Engineer: The target is the UPF0122 protein SAMN02910447_01775 from an unclassified Ruminococcus, possibly just one domain of it: MALPAEIEKNLYIGVLLDLYGALLTERQRDMMEMYFHDDLSLSEVAEQYGISRQGVHDAIKRGEETLEELESKLGLAAQQETQKAQLLEFKGLALAALDECRKVSFGKNIADKVIALLEDLDSKLEEFENPM

The starting design is a 77-residue minibinder: MPRKHLTAKERARKAEIKRLEELLQQLIKYLEKLRDRLKAARKAGDKEKAKEIKKEIVKTKRKMLQIIREIRALARQ

Structure prediction before any mutation:
Amino acid sequence: MALPAEIEKNLYIGVLLDLYGALLTERQRDMMEMYFHDDLSLSEVAEQYGISRQGVHDAIKRGEETLEELESKLGLAAQQETQKAQLLEFKGLALAALDECRKVSFGKNIADKVIALLEDLDSKLEEFENPM
Amino acid sequence: MPRKHLTAKERARKAEIKRLEELLQQLIKYLEKLRDRLKAARKAGDKEKAKEIKKEIVKTKRKMLQIIREIRALARQ
């Protein structure tokens, strides 16, 4: 199992592939999904397509460059990460407010409203964990 | 470490990093099992199970990326 810093890069390219994959050719998108989502080796992908391992490597590298160029211009992954970070910050503040509400006997009505906010935040955060 | 005083906040930060590193290792092992199950489902021709496993792989990878980024953010504090 490879655990080097390359794991993070491959995970990131997977995110870009989900965001921009419709802008790739169907063949290139399918090949990259086999490699980045299904974790097939270059040799396994090459076997599926009946081409050389080097041909797969070159196609994947070209696809990576295309995805990174799209992100440099459109910034959808960065925007998504910023939005997720904001929701997590709001959740932290809401949890802290809930703790304070529960310290006082008259805080139940406010606590109920904060719980409703937390439920809404959790629902919105789940949208970032579903790639579709 | 007995001779170096860390604040309670620094101790809590380092403990959280350690917890996240352990979770990441668990997810890496889980991902390996999912990959083996995907290969088995494809060999058996069970396309519906393969699709379910692929979704779980992507979900696991998204959680791994989140954890890696969280570790880095904590380490820079």
């Amino acid at each position: 199992m490879a655990l080097p810093a390359e794991i993070e890069k491959n995970l990131y390219i997977g995110v870009l592939l989900d965001l921009y994959g419709a802008l790739l050719t169907e063949r290139q998108r399918d090949m990259m999904e086999m490699y980045f989502h299904d974790d097939l080796s270059l040799s396994e992908v090459a076997e599926q397509y009946g081409i050389s391992r080097q041909g797969v490597h070159d196609a994947i590298k070209r696809g990576e460059e295309t995805l990174e160029e799209l992100e440099s211009k459109l910034g959808l992954a960065a925007q998504q990460e910023t939005q997720k970070a904001q929701l997590l910050e709001f959740k932290g503040l809401a949890l802290a407010a809930l703790d304070e509400c529960r310290k006082v006997s008259f805080g139940k009505n406010i606590a109920d409203k904060v719980i409703a906010l937390l439920e809404d935040l959790d629902s919105k955060l789940e949208e970032f964990e579903n790639p579709m | 470490m007995p001779r170096k005083h860390l604040t309670a906040k620094e101790r809590a930060r380092k403990a959280e990093i350690k917890r996240l590193e352990e979770l990441l290792q668990q997810l890496i092992k889980y991902l390996e099992k999912l990959r083996d199950r995907l290969k088995a489902a494809r060999k058996a021709g069970d396309k519906e199970k393969a699709k379910e496993i692929k979704k779980e792989i992507v979900k696991t990878k998204r959680k791994m990326l989140q954890i890696i980024r969280e570790i880095r953010a904590l380490a820079r504090q």

How does it sit?

Analyst: Everything said here about binding comes from computed structures, not measurements. The binder's first helix lies against the target's Asp38, Asp39 and Glu44. Its second runs from Asp38 across the target's hydrophobic Leu11 and Val15 toward Glu8 and Glu81, presenting lysines and arginines to a largely acidic surface.

Engineer: What do Leu31Val and Leu38Arg do together, in the first helix?

Analyst: They are predicted to be harmless but no improvement. Leu31 only grazes the target's Asp39, and valine makes no lasting contact. Arg38 replaces packing against the target's Asp38 with a salt bridge. The starting design remains the incumbent.

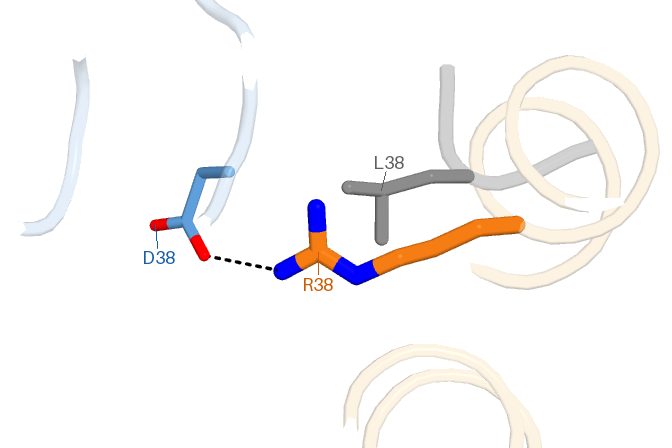
Leu38Arg beside Asp38, with the old side chain gray, the new one orange and target residues blue. Throughout, dashed lines are the polar contacts of just the one model drawn; the description keeps to bonds found in a majority of the models.

Engineer: How about Gln66Glu with Arg69Leu, in the second helix?

Analyst: That pair is predicted to be harmful. Gln66 hydrogen-bonds to the target's Lys84 and Arg69 pairs with its Glu81, whereas the new design has no reliable pose. Both changes make the binder less positive, which may matter, but their effects cannot be separated here.

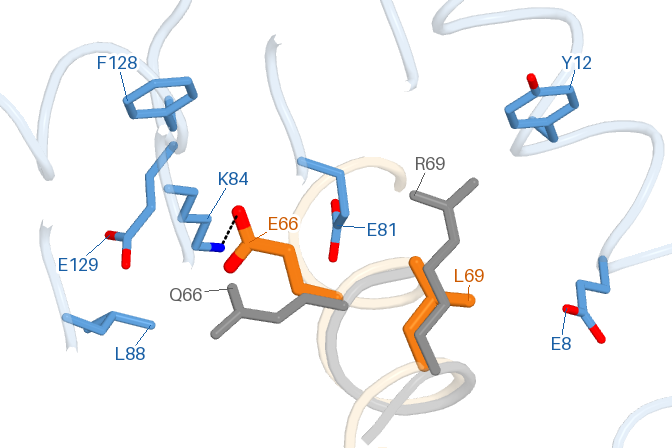
Gln66Glu and Arg69Leu near the target's Glu81 and Lys84.

Engineer: And Arg62Tyr, midway along that helix?

Analyst: It is predicted to be harmful. Arg62 rests on the target's Val15 and forms a salt bridge with its Asp18. Tyrosine could supply packing but not the charge, which may be why the placement becomes uncertain.

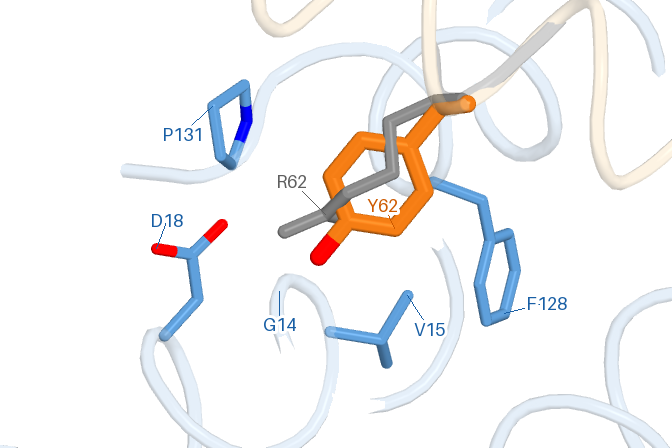
Arg62Tyr, overlaid on the earlier pose, with the target's Val15 and Asp18.

Engineer: What comes of Lys55Arg?

Analyst: This change is predicted to be harmless, leaving the incumbent in place. Lys55 has no persistent contact, and arginine merely brushes the target's Met132, so the position seems peripheral.

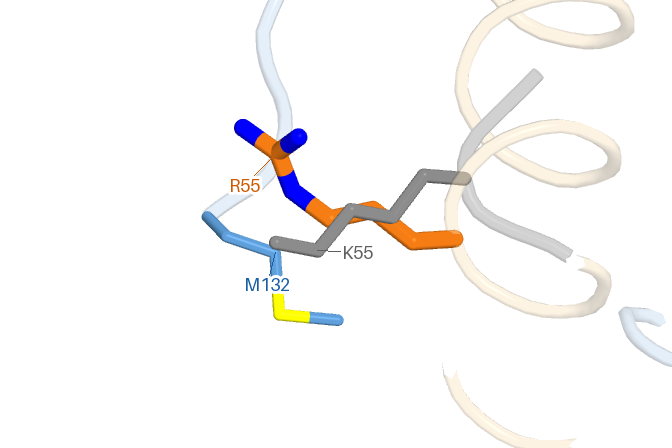
Lys55Arg near the target's Met132.

Engineer: What about Arg69Asn?

Analyst: The prediction is that it is harmful, with no dependable pose. Asparagine is polar but short and neutral, so it cannot reproduce arginine's salt bridge to the target's Glu81.

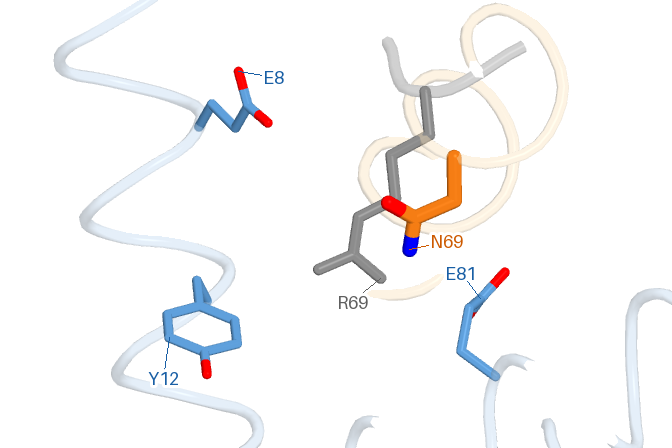
Arg69Asn with the target's Glu8, Tyr12 and Glu81.

Engineer: How does Leu65Ile fare, in the second helix?

Analyst: It is predicted to be very harmful. Leu65 packs against the target's Leu11, while the isoleucine design finds no convincing placement. Isoleucine is equally hydrophobic but branches closer to the backbone, so shape probably matters here.

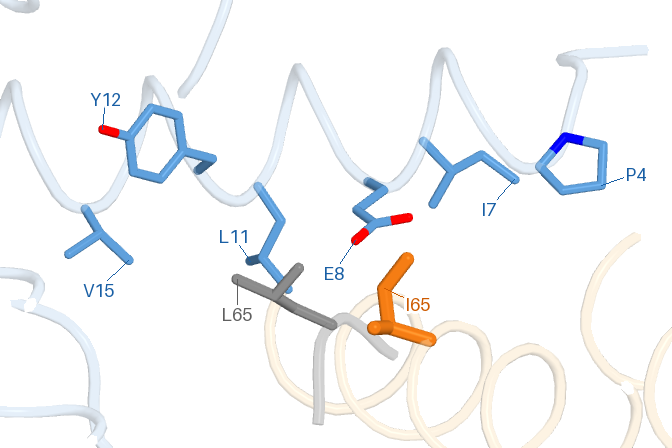
Leu65Ile among the target's Ile7, Leu11, Tyr12 and Val15.

Engineer: And Arg69Ala?

Analyst: Alanine there is predicted to be strongly harmful, and the pose is unresolved. Like leucine and asparagine, it cannot form a salt bridge with the target's Glu81, suggesting this position needs a long, positive side chain.

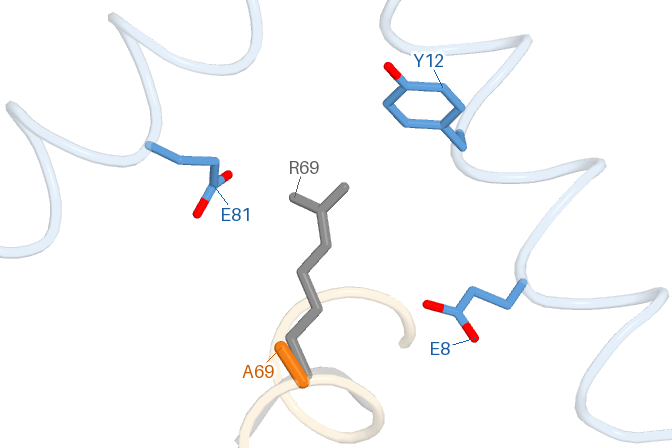
Arg69Ala with the target's Glu8, Tyr12 and Glu81.

Engineer: What happens with Lys54Asn, earlier in the second helix?

Analyst: That is predicted to be very harmful. Lys54 makes a salt bridge with the target's Asp38. Asparagine gives up both reach and charge, plausibly explaining why no clear binding position emerges.

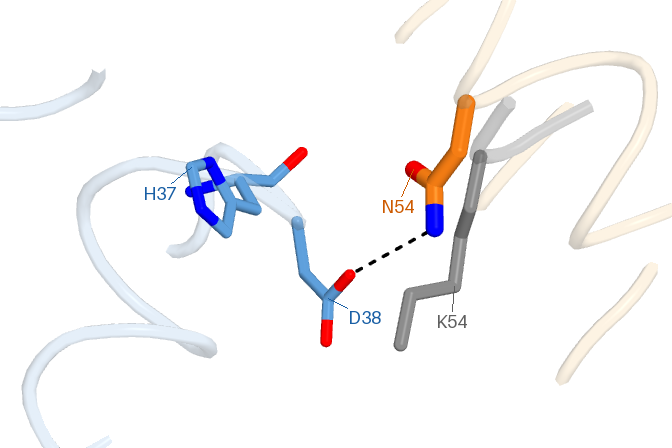
Lys54Asn beside the target's His37 and Asp38.

Engineer: What about Lys39Met in the first helix with Ala75Glu near the binder's end?

Analyst: Together they are predicted to be helpful, and this design becomes the incumbent. Lys39's salt bridge to the target's Glu44 gives way to methionine packing on its Leu40, a suitably hydrophobic partner. Position 75 makes no steady contact either way, while the binder's Lys54 gains a bridge to the target's Glu33. The new packing is a plausible cause, but neither change appears alone.

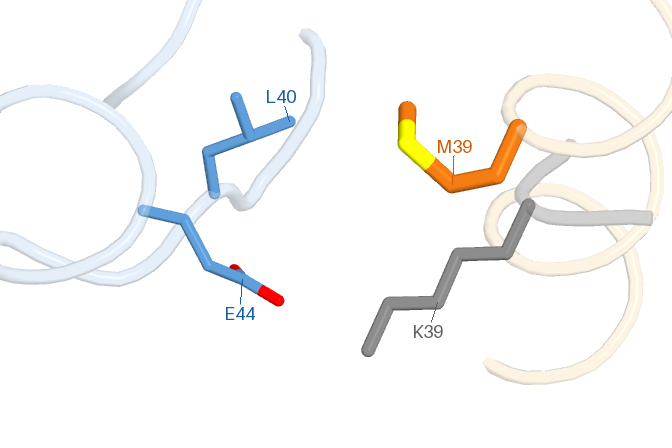
Lys39Met with the target's Leu40 and Glu44.

Engineer: How does Arg62Tyr do on this incumbent?

Analyst: Here it is predicted to be very harmful. Arginine's contacts with the target's Val15 and Asp18 again give way to an uncertain pose, reinforcing the inference that an aromatic ring cannot stand in for the charge.

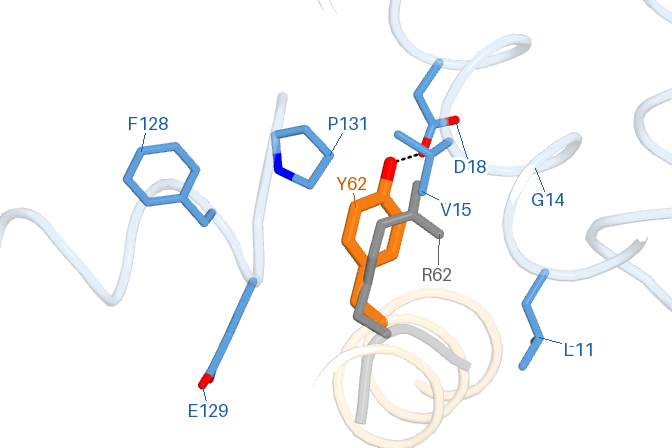
Arg62Tyr near the target's Val15, Asp18 and Pro131.

Engineer: And Lys54Met?

Analyst: It is predicted to be severely harmful, leaving no trustworthy pose. Lys54 now pairs with the target's Glu33 and Asp38. Methionine keeps much of its length, so together with the asparagine result, this points to charge as the requirement.

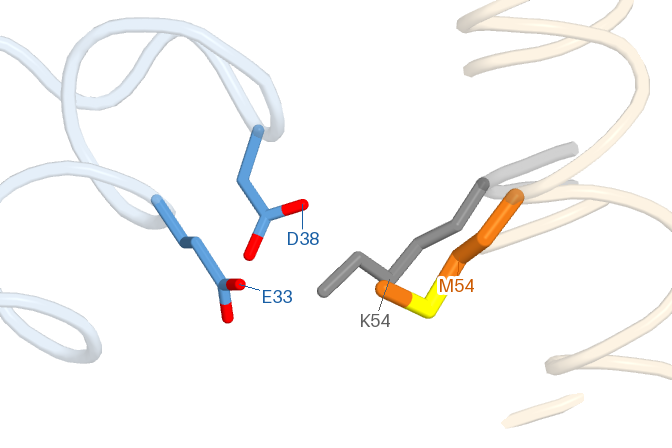
Lys54Met with the target's Glu33 and Asp38.

Engineer: What does Lys61Arg do, in the middle of the second helix?

Analyst: The swap is predicted to be harmful. Lys61 packs on the target's Leu11, hydrogen-bonds to the backbone of Phe36 and His37, and pairs with Asp39. Arginine keeps Leu11 and Phe36 and reaches the target's Asn10, but loses His37 and Asp39. Elsewhere, the binder's Arg62 gains packing on the target's Pro131, while Lys54 loses its Asp38 bridge. Lysine's compact tip probably fits this site better.

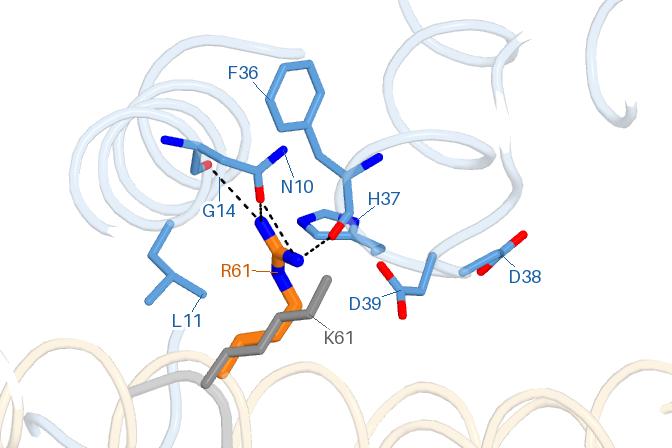
Lys61Arg among the target's Asn10, Leu11, Phe36, His37 and Asp39.

Engineer: How about Arg35Ala with Met64Leu, one in each helix?

Analyst: The combination is predicted to be very harmful, with no reliable placement. In the incumbent, Arg35 packs on the target's Asp39, hydrogen-bonds to its backbone and pairs with Glu44, all beyond alanine's ability. Met64 rests on the target's Leu11, where leucine might fit differently. Either change could be responsible.

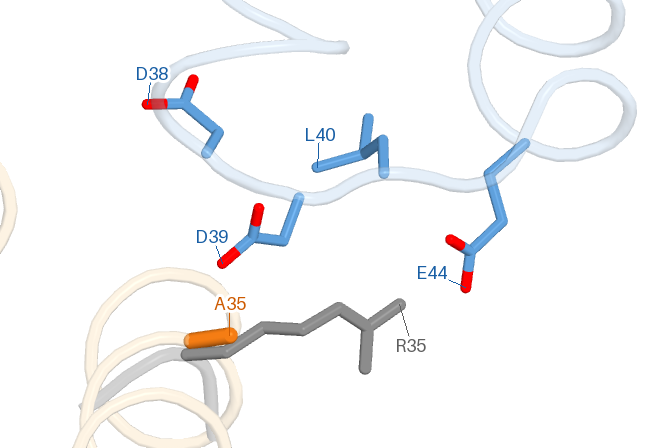
Arg35Ala, overlaid on the earlier pose, with the target's Asp39 and Glu44.

Engineer: And Lys59Arg, in the second helix?

Analyst: It is predicted to be harmless, and is not carried forward. Lys59 skims the target's Glu129 and Asn130, whereas arginine packs against Glu129 and forms a salt bridge with it. The contacts do not explain why that brings no gain.

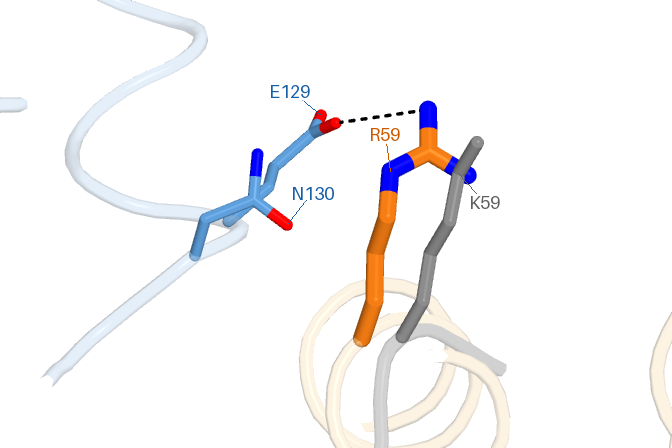
Lys59Arg beside the target's Glu129 and Asn130.

Engineer: What about nearby Ile57Met?

Analyst: Methionine is predicted to be helpful, and joins the incumbent. Ile57 only grazes the target's His37, while Met57 packs against its Asp38 and Asp39. The longer, flexible chain seems better able to lie along that stretch.

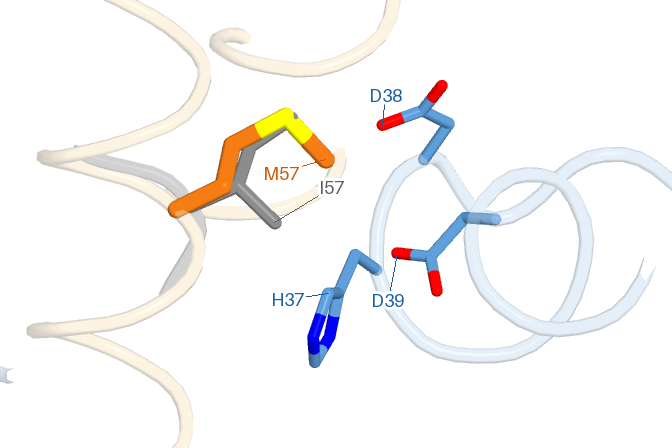
Ile57Met with the target's His37, Asp38 and Asp39.

Engineer: How do Lys61Asp and Arg62Asp fare together?

Analyst: They are predicted to be very harmful, and no credible pose remains. Lys61 and Arg62 pair with the target's Asp39 and Asp18, pack on Leu11 and Val15, and hydrogen-bond to its backbone. Short, negative aspartates would probably lose those contacts and repel the acids, though each change's share is unknown.

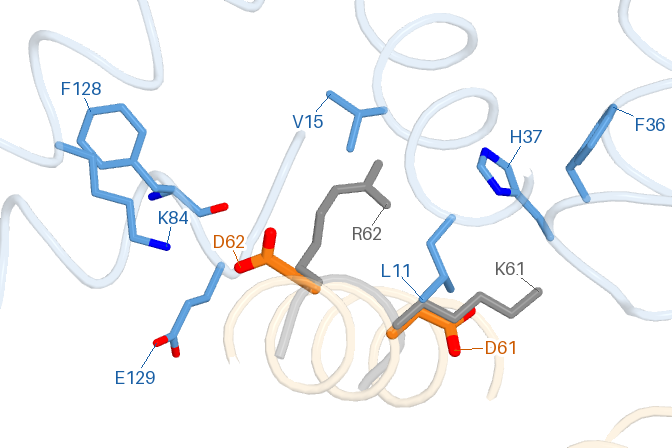
Lys61Asp and Arg62Asp, overlaid on the earlier pose, near the target's Leu11, Val15, Phe36 and His37.

Engineer: And Val58Lys, in the same helix?

Analyst: This is predicted to be helpful, making it the new incumbent. Lysine preserves valine's packing on the target's His37 and Pro131, and adds a salt bridge to Asp18 and a hydrogen bond to the Met132 backbone. Its hydrocarbon stem apparently does valine's job while its charged tip reaches farther. Meanwhile, the binder's Arg42 trades its bridge to the target's Asp38 for a hydrogen bond to Gln48.

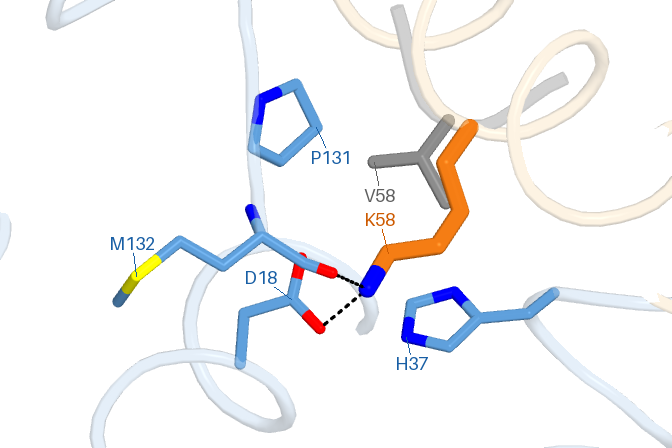
Val58Lys with the target's Asp18, His37, Pro131 and Met132.

Engineer: Which design is best overall?

Analyst: That one, carrying Lys39Met, Ile57Met, Val58Lys and Ala75Glu. It is predicted to be far better than the start, with a confidently modelled interface.

Its sequence is: MPRKHLTAKERARKAEIKRLEELLQQLIKYLEKLRDRLMAARKAGDKEKAKEIKKEMKKTKRKMLQIIREIRALERQ

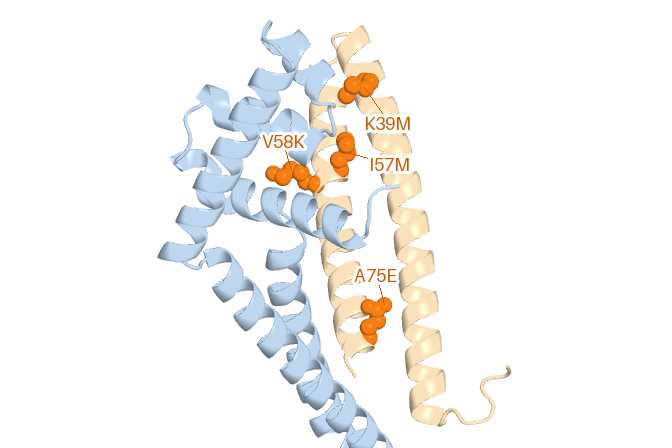
The final complex, with the target pale blue, the binder pale orange and side chains that differ from the start as orange spheres.

Engineer: So what does this target want from a binder?

Analyst: The predictions favor long, positive side chains facing its acids: the binder's Lys54 at Asp38, Lys58 and Arg62 at Asp18, Lys61 at Asp39, and Arg69 at Glu8 and Glu81. They also favor well-fitted packing, with the binder's Leu65 on the target's Leu11 and Met57 along Asp38 and Asp39. Support for the binder's Arg35, Met39 and Met64 is less direct, since each changes only alongside another residue.

The predictions argue against removing the charge at binder positions 54, 62 or 69, or placing acids at 61 and 62 together. Even conservative swaps, arginine at 61 or isoleucine at 65, are disfavored. Arginine at 55 or 59 offers no expected gain, so an added contact counts for less than the right charge and shape at the central positions.